Biochemist: The target is 2-amino-4-hydroxy-6-hydroxymethyldihydropteridine pyrophosphokinase from a Rikenellaceae bacterium.

Target sequence: MWTWTIRSKDMPQRMLYLSIGSNLGDKKDNILRAVSLLDEAMGARHIRLSSFMSSRSWGFDGEDFLNVALSYKTDLPAADILKICKEIEQRIGRQDEGIKLDAAGKRIYRNRIIDIDIVLLGSEKINTPDLVIPHRDMKERDFVLIPLREIYDGDLNEID

Starting minibinder: EIRFRPRTSPHGLLPLEAETPEFSVAFYRTLLPEYAYKAVARDRRGEFLATGFLPKDAEGEPEEMVRSFIEIVRALLA

The two are predicted to dock like this:
């Protein structure tokens, strides 16, 4: 009748940590809608959600960001998680006006309704053009690190 | 023995839940391009038991799909 692809409890699950940010519109509502959509897409309620953190944007004229971290337990491959994150960004109205560079060749930042980044997935290490885990900036950017410290079970200094 | 509940889903991804004496099943439309549906079984304490995926070309009624998944989960628990 139907051929199911099955993953049972005997297959390993591990902790997924995501970073979510918004700097356009109703930032808190955008983030909460993303969390609600993630819960449905992951098939489970998040395990932890951090406090909201406001941070200054990099652009001189940019709006402040609002950021959270959240966690799930999952057996999904990293590539599938990335697809889910990208689809949710599109549904909430991510606006990409293209990549623009300044005279020094650095990327010019644009406002984003929602941005969902994979920070950690168990002990996996991935370095492809599309995906870097652990996240490249997790230890360098307070808007990633501070919310993550609120929910991470362990010592972030032991990662890498 | 199997009780089905349609569920109001804020995002339209969770059209159906089922309960058995042993476990519950949540049945989803998936955001993954390879699959049409996903089902997740949890025991009565909420602990994960199994996930199943159906391919894009799967056809049929959601309740029948969930019944077939329940049979698989029961076999795994036996």

Structural biologist: Nothing here is measured; both the structures and the outcomes are computed predictions.

Biochemist: Is binding predicted to be stronger or weaker with L13K?

Structural biologist: Weaker. The binder's loop residue Leu13 rests against the target's helical Glu40 and hydrogen-bonds to it through its backbone. Lysine might seem a natural partner for glutamate, but the variant has no reliable pose, so any preference for leucine's greasy surface is an inference.

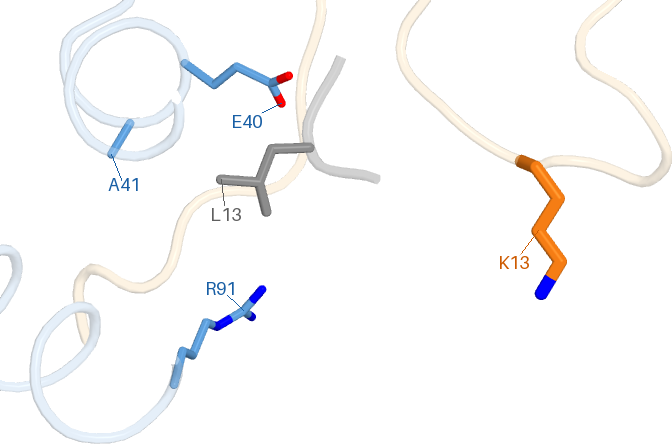
L13K laid onto the earlier pose near target Glu40, Ala41 and Arg91, with the old side chain gray, the new one orange and target residues blue. The close-ups each come from a single predicted structure, whose polar contacts are dashed; the text follows the consensus of the predictions, so the two can differ.

Biochemist: Suppose L32W were present. Would the model make this a poorer binder?

Structural biologist: Yes, a poorer one. The binder's Leu32 sits in a loop against the target's helical Asp80 and Ile84. Tryptophan may be too bulky there, though the new placement is too uncertain to tell.

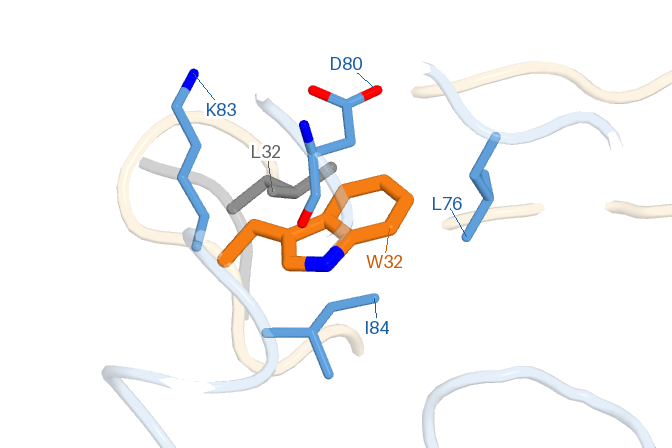
L32W near target Asp80, Lys83 and Ile84.

Biochemist: What does L13G+L54F do to predicted affinity?

Structural biologist: It lowers it sharply. Glycine removes the binder's side chain beside target Glu40, while phenylalanine replaces a strand leucine nestled against target Trp2 and Trp4. No trustworthy pose emerges, and either mutation could be responsible.

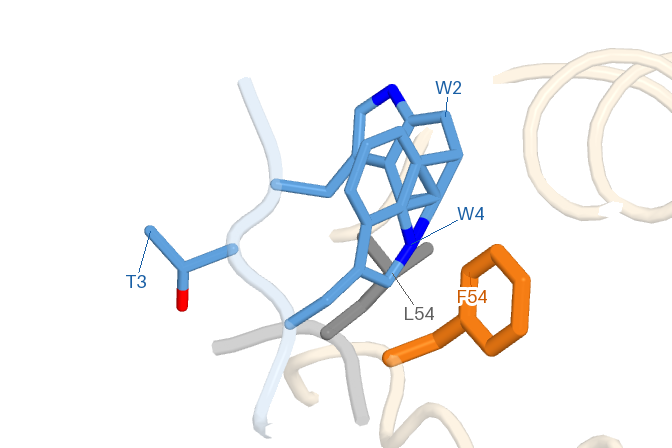
L54F near target Trp2, Thr3 and Trp4.

Biochemist: If I drop H11K from the panel, do I miss a better binder?

Structural biologist: No, predicted binding falls steeply. The binder's loop residue His11 lies along target Ser36, Leu37 and Glu40, hydrogen-bonding to Ser36 and the Leu37 backbone. A flexible lysine presumably cannot reproduce the ring's fit, but the model cannot place this variant with confidence.

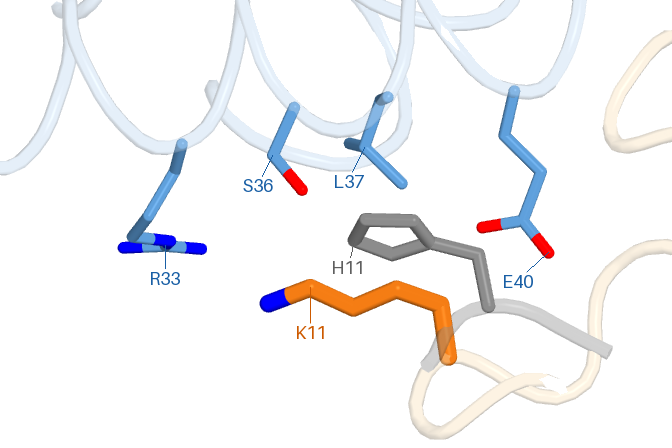
H11K near target Ser36, Leu37 and Glu40.

Biochemist: Is L31R+L54F expected to gain affinity?

Structural biologist: No, it is expected to lose a great deal. The binder's Leu31 reaches from a loop to target Ala41, Ile84, Glu87 and Ile88, a mostly nonpolar patch where burying a charge should be costly. But the pose is unreliable, and L54F again alters the contact with the target's tryptophans, so blame is unclear.

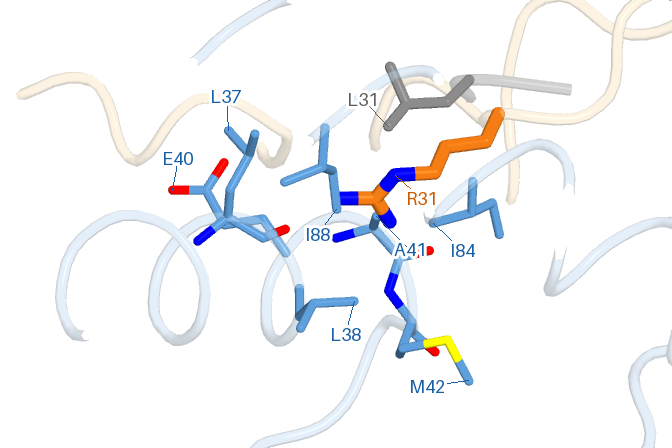
L31R laid onto the earlier pose near target Ala41, Ile84 and Ile88.

Biochemist: Does R42H+F53Y weaken or strengthen the modelled grip?

Structural biologist: It strengthens it. Both are binder strand positions. Arg42 hydrogen-bonds to the backbone of target Gly43, whereas His42 has no lasting contact. Tyr53, like the phenylalanine, pairs its backbone with target Thr5 and leans on Arg7. These contacts don't explain the gain, but both mutations carry forward.

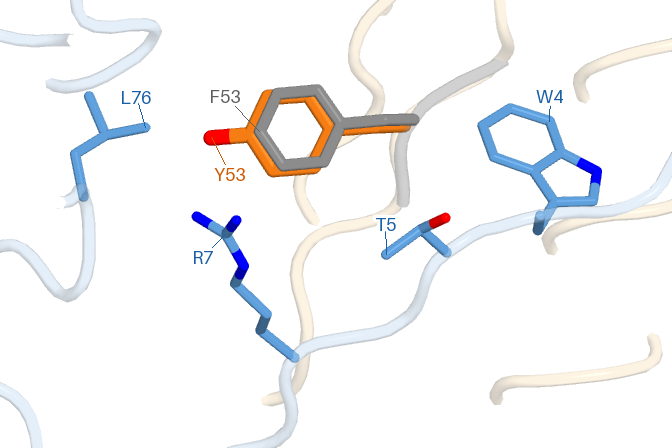
F53Y near target Trp4, Thr5 and Arg7.

Biochemist: Stronger or weaker predicted binding with K38M?

Structural biologist: Stronger than the best design so far, so it stays. The binder's strand residue Lys38 hydrogen-bonds to the backbone of target Met42 and contacts Gly43; methionine only grazes the stretch from Glu40 to Gly43. Perhaps an uncharged side chain is cheaper to shield from water, but the contacts alone offer no reason.

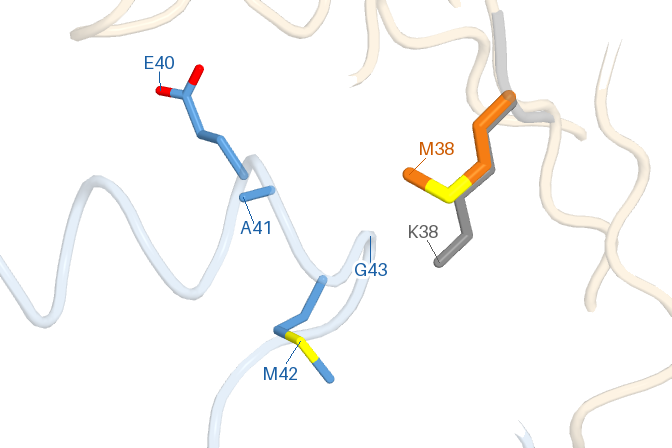
K38M near target Glu40, Ala41, Met42 and Gly43.

Biochemist: Suppose we add H11F+F48L+T51Y. Is the binder predicted to be poorer?

Structural biologist: Yes, much poorer. On the binder, Phe11 still meets target Leu37 but loses histidine's hydrogen bonds, and loop residue Leu48 only brushes target Lys9 and Gln13, where phenylalanine packs. The binder's Tyr51 keeps the backbone pairing with target Arg7, adding packing there and a hydrogen bond to Asp75. The losses may outweigh those additions, though no mutation is isolated.

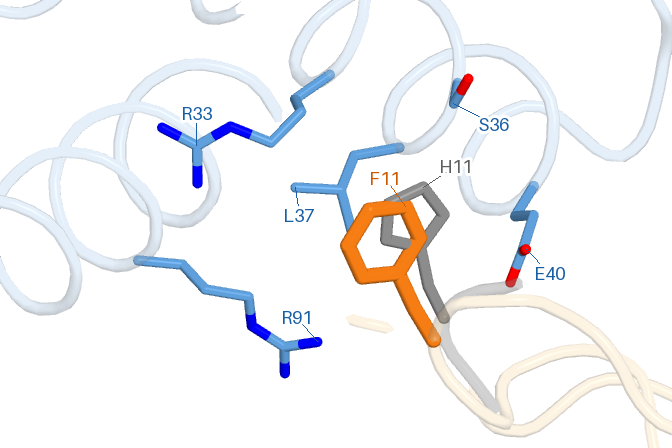
H11F near target Ser36, Leu37 and Glu40.

Biochemist: What does L31M+S68E+L76M do to computed affinity?

Structural biologist: It lowers it greatly. The binder's Met31 extends leucine's reach to target Leu37 and Arg91. On the binder's helix, Glu68 keeps serine's contacts with target Trp2 and Trp4 and adds Met1 and the Trp2 backbone, while Met76 settles against target Ser8, which leucine hardly reaches. Binder His11 loses its backbone bond to target Glu40. The contacts don't account for so large a drop.

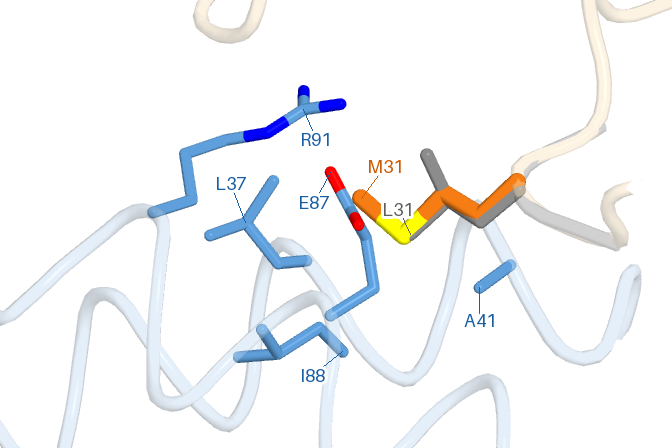
L31M near target Leu37, Ala41, Ile88 and Arg91.

Biochemist: I'm tempted to skip T51W+L54W. Would I miss a better binder?

Structural biologist: No, predicted binding is far weaker. Both sit on the binder strand that pairs with the target, Thr51 bonding to target Arg7 through the backbone and Leu54 contacting Trp2 and Trp4. Such large rings might crowd that pairing, but there is no dependable pose to check.

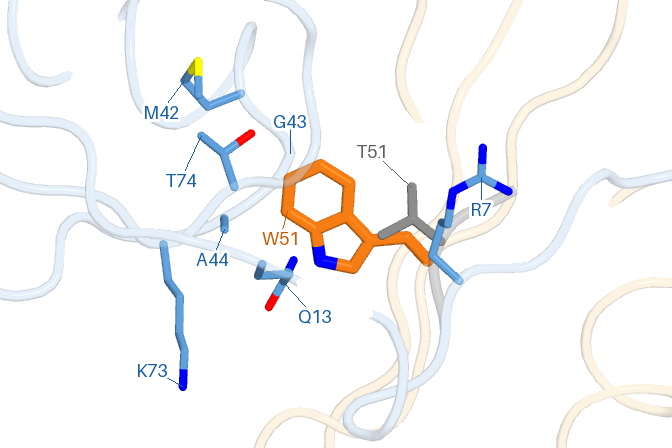
T51W near target Arg7, Gln13 and Met42.

Biochemist: Does G12R+T30S count as a predicted gain in affinity?

Structural biologist: No, a large loss. In the binder's loops, Gly12 just skims target Glu40, Arg12 finds no stable partner in this design, and position 30 has none before or after. Binder Ser9 loses its hydrogen bond to target Glu40, and His11 lets go of target Ser36. New contacts with target Trp4 and Gly43 apparently don't compensate.

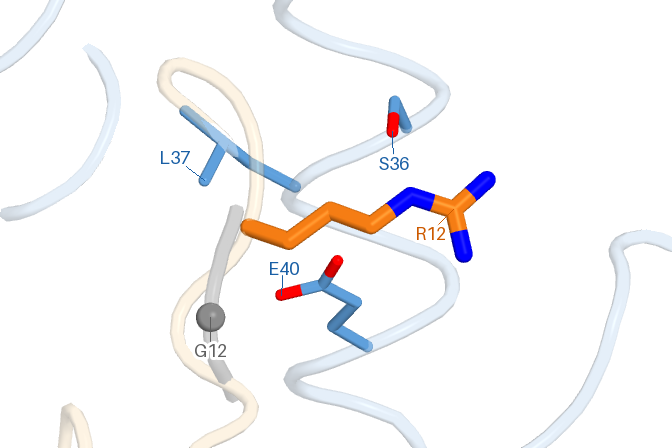
G12R near target Ser36, Leu37 and Glu40.

Biochemist: Does L13K+E64V tighten or loosen the predicted grip?

Structural biologist: It loosens it considerably. The binder's Lys13 gives up leucine's hold on target Glu40, and His11 slips from Glu40 toward target Arg33. On the binder's helix, the shorter Val64 scarcely reaches target Trp2, which glutamate lies against. L13K also does poorly alone, so it plausibly contributes.

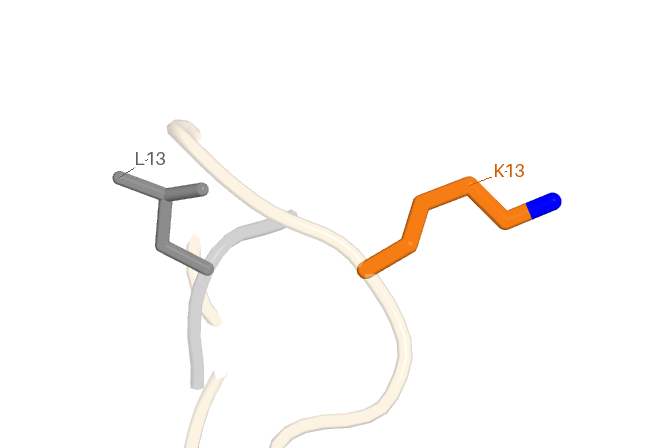
L13K with the old binder laid onto the new pose, where no target residue is close enough to be drawn.

Biochemist: For G12R+P15L+L77E, is modelled binding stronger or weaker?

Structural biologist: Stronger, making this the best design so far, with all three carried forward. Unlike glycine, the binder's Arg12 now packs against target Glu40 and forms a salt bridge with it. Glu77, replacing an unengaged leucine on the binder's helix, forms another with target Lys9. Binder strand position 15 makes no steady contact either way. Binder Ser9 and His11 lose the same contacts as with G12R+T30S, so those losses are evidently tolerable. Charge pairing may explain the gain, but that earlier result shows Arg12 is no guarantee.

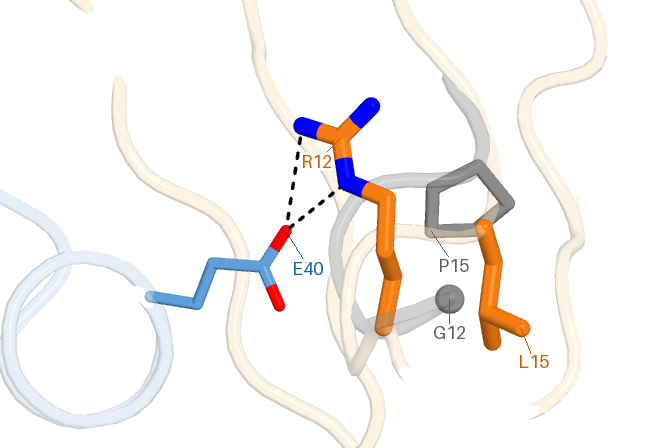
G12R and P15L with target Glu40.

Biochemist: Suppose F48L+L76Q were present. Would we expect a poorer binder?

Structural biologist: Yes, a far poorer one. The binder's Phe48 covers target Ser8 and Lys9, while leucine merely grazes Arg7. Binder Gln76 meets target Ile6 more closely than leucine does, but puts a polar group beside a greasy one. Both designs containing F48L fare badly, suggesting the ring matters, though neither isolates it.

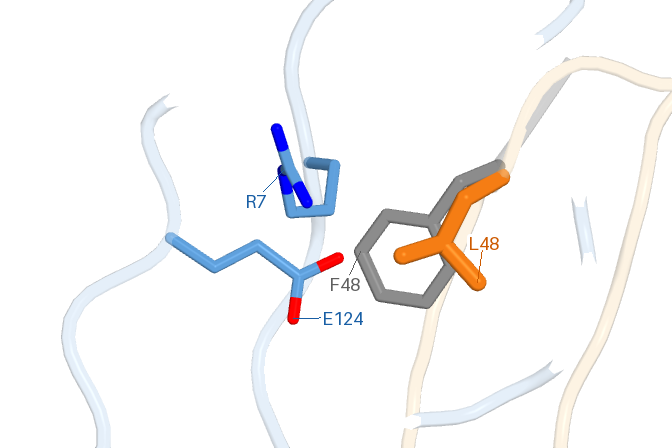
F48L near target Arg7 and Glu124, with the old binder laid onto the new pose.

Biochemist: What happens to predicted affinity with Y35F+L54R+E59N?

Structural biologist: It falls. Binder loop position 35 hardly meets target Thr5 with either ring. The binder's Arg54 keeps leucine's contact with target Trp4 but loses Trp2, and Asn59 lacks the backbone hydrogen bond that Glu59 makes to Trp2. Binder Glu64 and Met65 leave Trp2 too, so releasing that tryptophan is a likely cause.

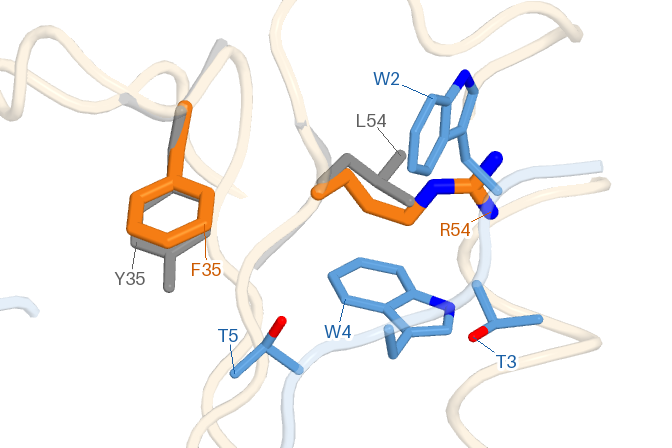
L54R and Y35F near target Trp2, Trp4 and Thr5.

Biochemist: Would leaving out L49G+A58E+M65I mean missing a better binder?

Structural biologist: No, computed binding drops steeply. The binder's Gly49 keeps leucine's backbone pairing with target Lys9. Its loop residue Glu58 packs against target Trp2 and Thr3 and hydrogen-bonds to Thr3, where alanine only skims Trp2. Its helical Ile65 adds Trp4 to methionine's Trp2 contact. However, binder Phe48 loses target Ser8, and the salt bridge from Glu77 to target Lys9 disappears. Glycine may loosen that end of the strand, though it is not tested alone.

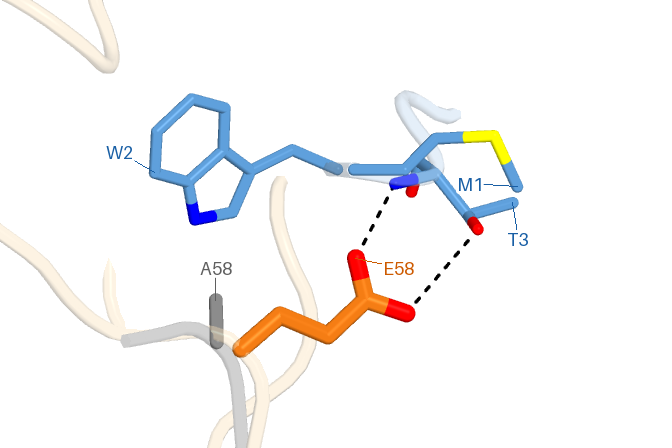
A58E near target Met1, Trp2 and Thr3.

Biochemist: Which design is best overall?

Structural biologist: The one carrying G12R+P15L+K38M+R42H+F53Y+L77E. It is predicted to bind far better than the start, with a confidently modelled interface.

Its sequence: EIRFRPRTSPHRLLLLEAETPEFSVAFYRTLLPEYAYMAVAHDRRGEFLATGYLPKDAEGEPEEMVRSFIEIVRALEA

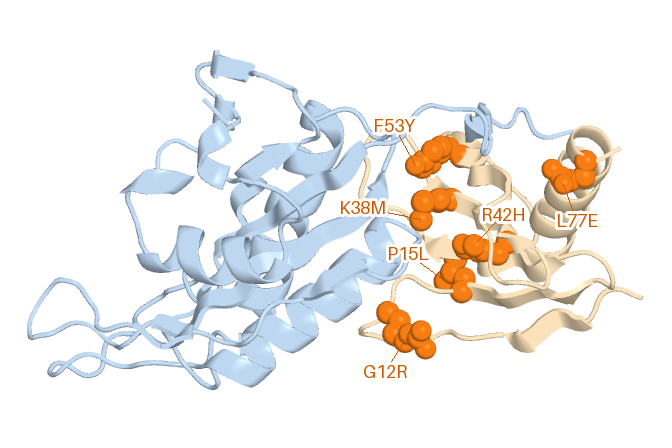
The whole final complex, with the target pale blue, the binder pale orange and side chains that differ from the start as orange spheres.

Biochemist: So what does this target want from a binder?

Structural biologist: The predictions favor a strand whose backbone pairs with target Thr5, Arg7 and Lys9 through binder positions 53, 51 and 49, with aromatic Phe48 alongside. Target Trp2, Trp4 and Ile6 suit a largely nonpolar cradle of binder Phe27, Leu54, Met65, Phe69 and Ile72, with Ser68 hydrogen-bonding to Trp4. The target's helices suit leucines at binder positions 13, 31 and 32. At the margins, the favored design pairs binder Arg12 with target Glu40 and Glu77 with target Lys9, and has uncharged methionine at binder position 38.

The predictions disfavor lysine at binder positions 11 and 13 and tryptophan at 32. Less certainly, since these come in combinations, they argue against arginine at 31, larger side chains at 54, leucine at 48 and glycine at 49. Extra contacts alone are no assurance of better predicted binding.